# Minibinder variants against endonuclease MutS2

The binder covers a mostly helical patch of endonuclease MutS2 from Eubacteriales, where arginines and lysines lie among hydrophobic side chains and a short loop. Its 74 residues meet this surface through two helices and their connecting loop.

Target: MTDLERVDALKVVTSVIARCERTQPKFVTGTSQHTLLKNRIQAMKIAQDLLAGHGAGRYPLQDLSAALEPLSSIIRKCEKARSKYEPGSGQYGRFQGIIRAMELSRTMIENELRRRSL

Starting binder: GLSKKIIKDLEEFAKEVVQFMWDEGMPATESVAKKVAYSVVKYYAKKKGIKFSKKDEKEALKVALKAVRKAIKQ

Predicted complex (target, then binder):
Amino acid sequence: MTDLERVDALKVVTSVIARCERTQPKFVTGTSQHTLLKNRIQAMKIAQDLLAGHGAGRYPLQDLSAALEPLSSIIRKCEKARSKYEPGSGQYGRFQGIIRAMELSRTMIENELRRRSL
Amino acid sequence: GLSKKIIKDLEEFAKEVVQFMWDEGMPATESVAKKVAYSVVKYYAKKKGIKFSKKDEKEALKVALKAVRKAIKQ
Repeated sequence: MTDLERVDALKVVTSVIARCERTQPKFVTGTSQHTLLKNRIQAMKIAQDLLAGHGAGRYPLQDLSAALEPLSSIIRKCEKARSKYEPGSGQYGRFQGIIRAMELSRTMIENELRRRSL
Repeated sequence: GLSKKIIKDLEEFAKEVVQFMWDEGMPATESVAKKVAYSVVKYYAKKKGIKFSKKDEKEALKVALKAVRKAIKQ
């Protein structure tokens, strides 16, 4: 992962967190939408710290492990949403950027888990 | 009955919420439409400081659900 790729992923993750935080209160607590956003925000914030170079050793192994599935879920759902647009369209590119950022986010968490397992 | 402005606001709000769900890759399917509509009405009422009567809330839910279903299909 290059420094440029890391900085770009951090920018995208930060933007997705902000949008999710603004919208989460619009869903009633206890609904699957509210819970989905809570879990996504938690996972992305862990990844955000790691991408920024700040999170090493900071998180319990349980929290790191729990963050992987919400990020994988974002990837799968964004891949499905992307498939409805033509390559080269603006919406296709938007989803592609989110997918790449979440893939790098998973890599950062997996690397931290590996480091902690030593 | 609900005012025309409230109906229009609910329809617009439902469309915005479903668009957010689509834009963020959240499941926007028929299986969640009722729950999304419920959230739309409750948050709208809270934001506007409206206490719907039981009858008006039922009408608001119908309006929101119709709008959510329309937005999901687009």

All structures and outcomes here are computed predictions, with no experiment behind them. Each step ranks a variant against the parent sequence, the best design so far. Mutations are always in the binder.

## Step 1: F20->Y and Y43->W

Problem: What follows from enlarging two aromatics, with F20->Y in helix 1 and Y43->W in helix 2?

Solution: The variant is expected to be a much weaker binder. F20 rests against target R19, C20, T23 and L37, and Y43 against target P25 and K26. The variant cannot be placed reliably, and neither mutation can be blamed separately.

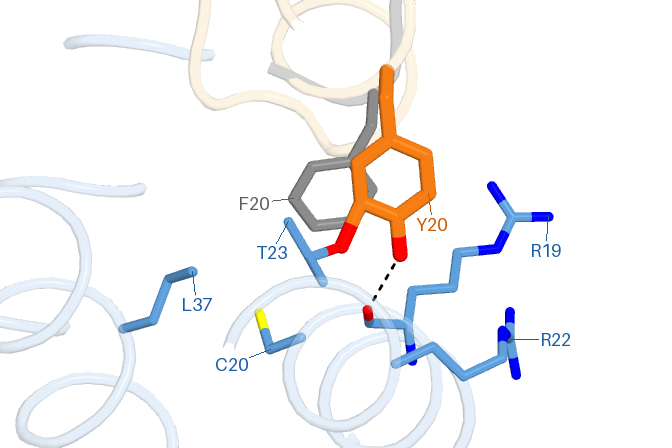
F20->Y near target R19, C20, T23 and L37, with the old side chain gray, the new one orange and the target's residues blue. Each close-up shows one of several predicted models, with close polar atoms joined by dashes; some don't hold up in repeat predictions, and the text doesn't count them.

## Step 2: F20->E

Problem: How does an acid fare in place of the ring, with F20->E?

Solution: Binding is far less likely, by the model. E20 forms a salt bridge with target K26, but the ring's packing disappears, as do binder E24's bridges to target R19 and R94. One new charge pair probably cannot repay those losses.

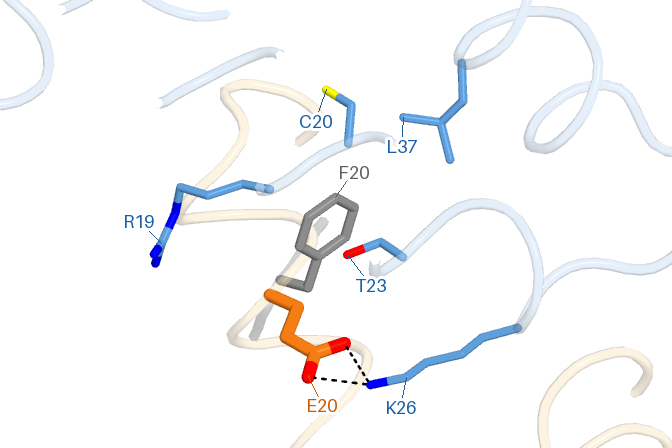
F20->E among target R19, T23, K26 and L37.

## Step 3: V36->L

Problem: What does one extra carbon, V36->L, do in helix 2?

Solution: A much weaker binder is expected. V36 sits against target Q33, and the variant has no dependable docked position. Leucine may reach too far for this space.

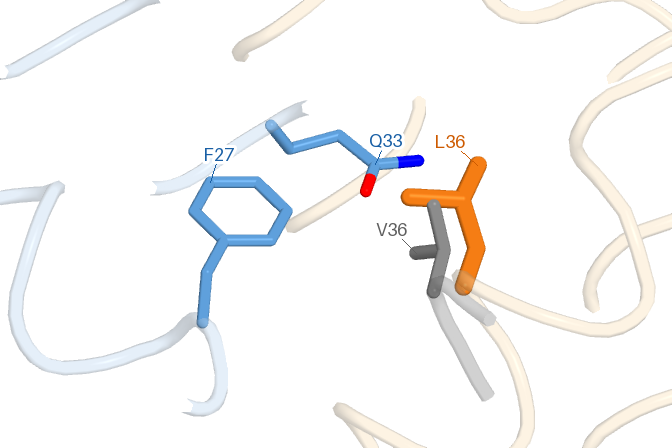
V36->L beside target F27 and Q33.

## Step 4: E24->F and V36->H

Problem: What if both helices gain rings, through E24->F and V36->H?

Solution: The model finds binding far less likely and settles on no clear complex. Phenylalanine cannot reproduce E24's salt bridges to target R19 and R94, and histidine may crowd target Q33. Either could be responsible.

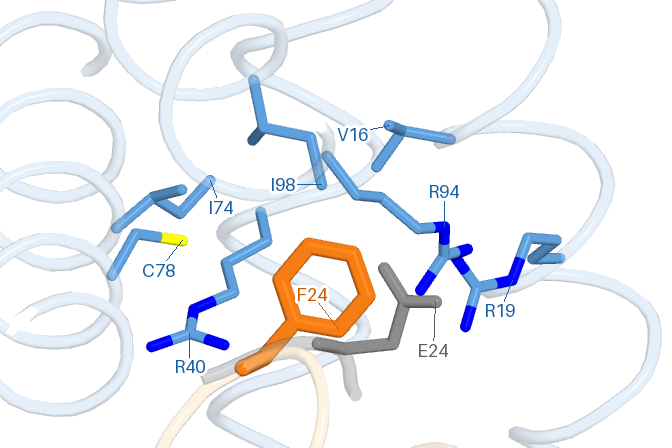
E24->F near target R19, R40 and R94.

## Step 5: D23->P and S39->Q

Problem: How do D23->P, late in helix 1, and S39->Q, in helix 2, affect the design?

Solution: Predicted binding is much weaker, with no trustworthy placement. Originally, D23 makes a backbone hydrogen bond with target R94, while S39 touches target F27 and hydrogen-bonds to the backbone of target V28. Proline may distort the helix, and glutamine may overshoot serine's partner.

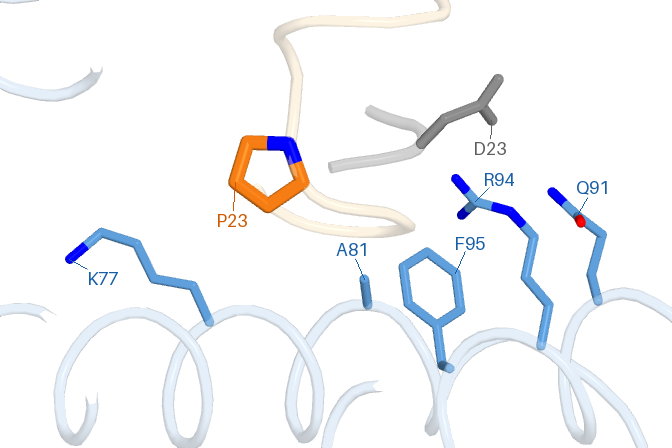
D23->P, overlaid on the parent's pose, near target Q91, R94 and F95.

## Step 6: P27->D

Problem: What happens when P27->D puts an acid in the binder's loop?

Solution: This variant is expected to be a stronger binder and becomes the parent sequence. D27 keeps proline's contact with target K77 and adds a salt bridge to it. That pairing plausibly outweighs binder F13's lost contact with target K26.

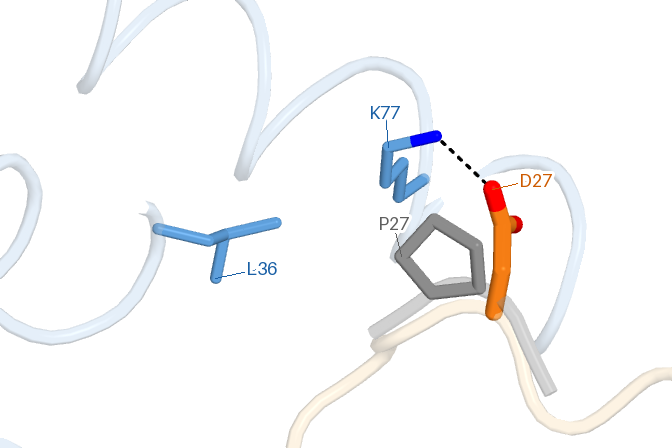
P27->D beside target L36 and K77.

## Step 7: F20->W

Problem: How does the larger ring of F20->W compare?

Solution: It leaves the design far less likely to bind, by the model. In the parent, F20 nestles among target R19, C20, T23, F27 and L37. Tryptophan yields no reliable complex, suggesting that it is too bulky.

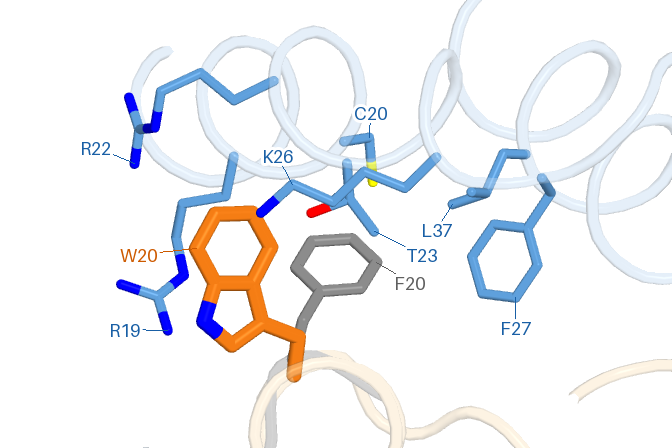
F20->W among target R19, C20, T23, F27 and L37.

## Step 8: V17->Y and F20->T

Problem: What if V17->Y and F20->T shift the aromatic ring along helix 1?

Solution: Much weaker binding is expected, and the docking is uncertain. Threonine is probably too small to replace F20, while tyrosine may crowd target F27, which V17 touches.

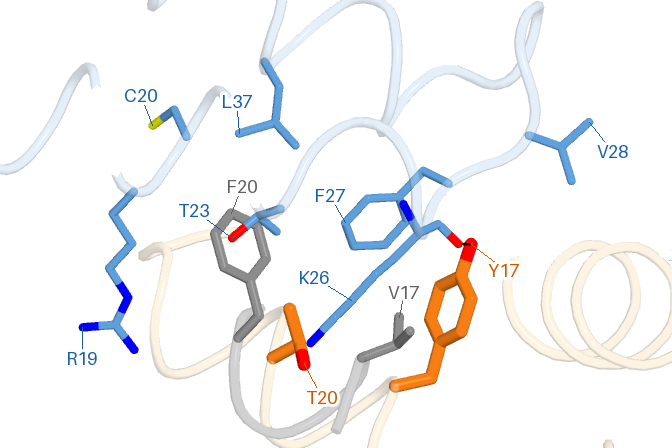
V17->Y and F20->T near target T23, K26, F27 and L37.

## Step 9: G25->Y

Problem: What comes of adding a side chain in the loop with G25->Y?

Solution: By the model, binding becomes far less likely. G25 makes a backbone hydrogen bond with target R40, whereas the variant lacks a convincing placement. The turn may need glycine's small size or backbone freedom.

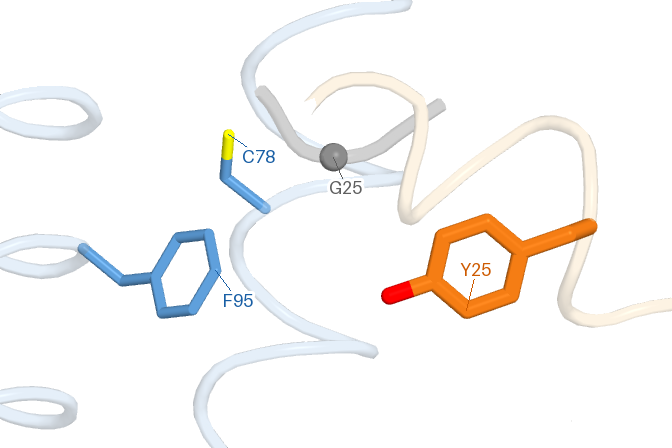
G25->Y, overlaid on the parent's pose, near target C78 and F95.

## Step 10: E24->R and Y38->V

Problem: How does a charge reversal, E24->R, fare alongside Y38->V in helix 2?

Solution: The pair is expected to make a much weaker binder, with no settled pose. Arginine would likely repel target R19 and R94, and valine may lose Y38's contact with target V28.

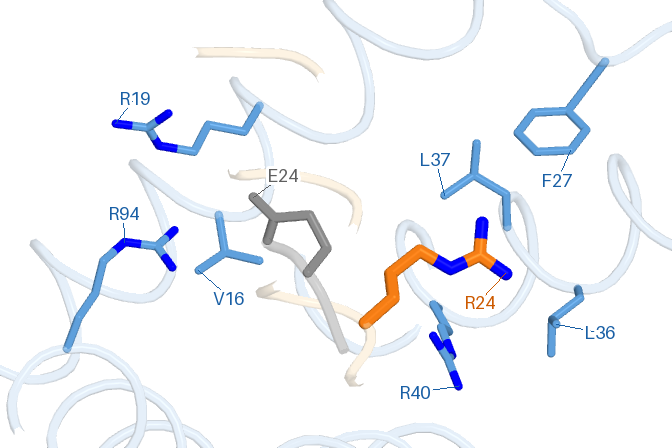
E24->R near target R19, R40 and R94.

## Step 11: E24->W

Problem: What does E24->W do on its own?

Solution: The design is far less likely to bind, by the model, and cannot be positioned with confidence. Tryptophan adds bulk and removes the charge that pairs with target R19 and R94; both may matter.

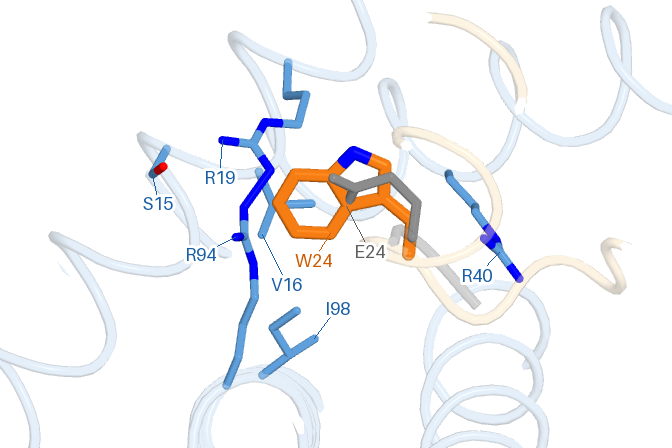
E24->W near target V16, R19, R40 and R94.

## Step 12: V17->M and V32->M

Problem: What is the effect of a methionine in each helix, V17->M and V32->M?

Solution: Expected binding is about unchanged, so the parent sequence stays. M17 reaches target K26 as well as F27, but binder Y43 loses target P25. Position 32 only grazes target Q33 with either side chain.

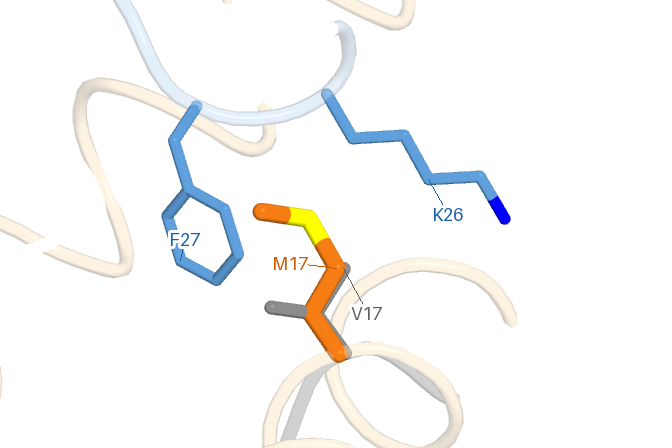
V17->M beside target K26 and F27.

## Step 13: E24->D

Problem: What if E24->D keeps the charge on a shorter side chain?

Solution: A much weaker binder is predicted. D24 retains the links to target R19 and R40 and gains a hydrogen bond to target T23, but no longer bridges to target R94. Binder F20 also leaves target R19, C20 and T23 for K26. Glutamate's reach appears to keep the interface aligned.

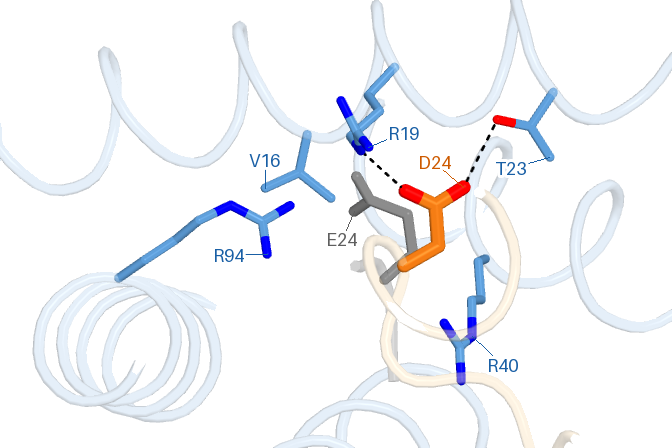
E24->D among target R19, T23, R40 and R94.

## Step 14: D23->Y and E24->W

Problem: How do neighbouring aromatics, D23->Y and E24->W, perform?

Solution: The model rates binding far less likely and offers no firm arrangement. Both acids near target R94 are gone. E24->W alone already costs heavily, so tyrosine's share is unknown.

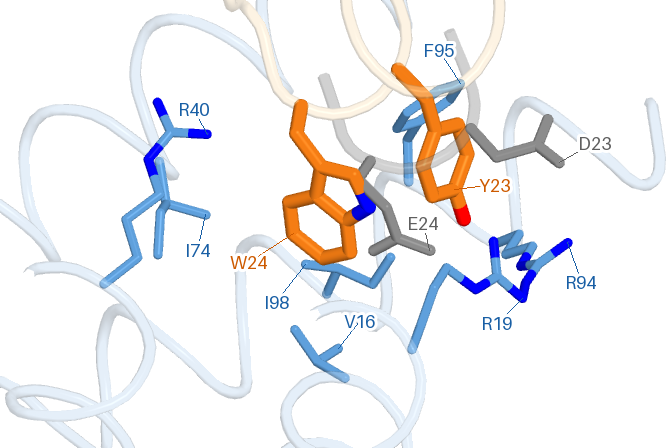
D23->Y and E24->W near target R19, R40, R94 and F95.

## Step 15: E12->D and W22->K

Problem: What do E12->D and W22->K do together in helix 1?

Solution: Binding is more likely, by the model, and both join the parent sequence. Position 12 has no lasting target contact either way. W22 lies against target K84, whereas K22 merely brushes target F95, and binder F20 loses target F27. These contacts do not explain the gain.

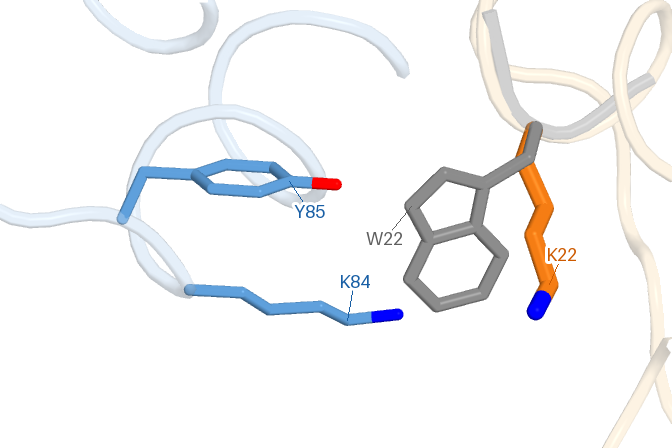
W22->K near target K84 and Y85.

## Step 16: V17->I and K35->S

Problem: How does V17->I in helix 1 combine with K35->S in helix 2?

Solution: A stronger binder is expected, and it becomes the parent sequence. I17 touches target K26 in addition to F27. S35 hydrogen-bonds to target Q33, where K35 had no consistent partner. Binder D27 and V36 also regain packing against target K77 and Q33, respectively. Either mutation, or both, may account for the improvement.

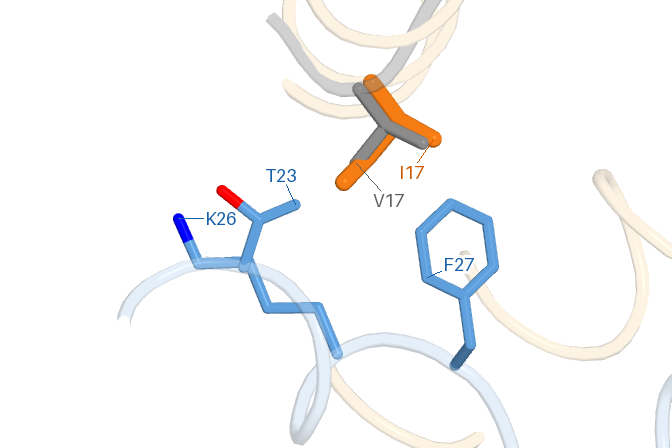
V17->I beside target T23, K26 and F27.

## Step 17: F20->R

Problem: What happens when F20->R introduces a positive charge?

Solution: The variant is far less likely to bind, by the model. R20 only skims target T23 and K26, giving up the ring's broad packing. Its charge probably suits neither the hydrophobic patch nor nearby target R19 and K26.

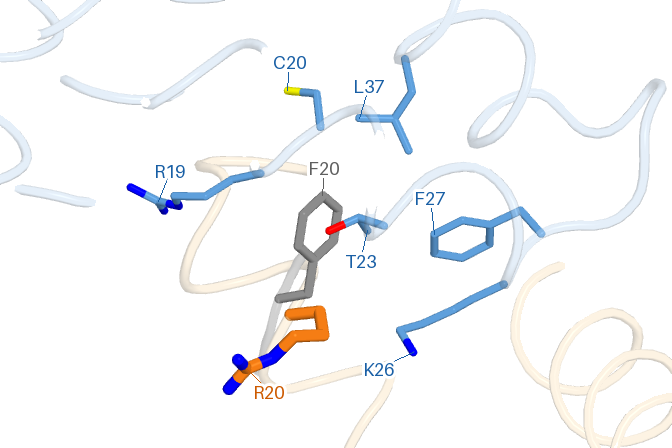
F20->R among target R19, T23, K26, F27 and L37.

## What this target wants

The best design comes from step 16 and carries E12->D, V17->I, W22->K, P27->D and K35->S. It is expected to be a much stronger binder than the start.

Final binder: GLSKKIIKDLEDFAKEIVQFMKDEGMDATESVAKSVAYSVVKYYAKKKGIKFSKKDEKEALKVALKAVRKAIKQ

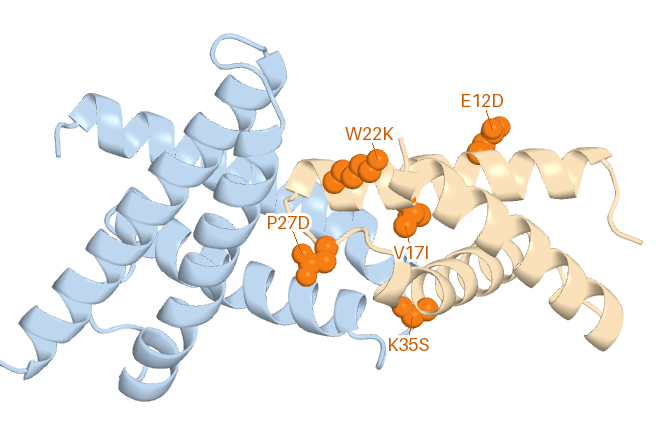
The final complex, with the target pale blue, the binder pale orange and side chains that differ from the start as orange spheres.

The predictions favor phenylalanine at binder position 20, against target R19, C20, T23, F27 and L37, and glutamate at 24, long enough to bridge target R19 and R94. In the binder's loop, they favor glycine at 25, by target R40, and aspartate at 27, facing target K77.

Compact side chains surround this core: binder I17 and S39 by target F27, and binder S35 and V36 by target Q33. Of these, only position 36 is tested alone. The predictions argue against resizing or charging binder F20, shortening E24 or removing its negative charge, and adding bulk at G25 or V36.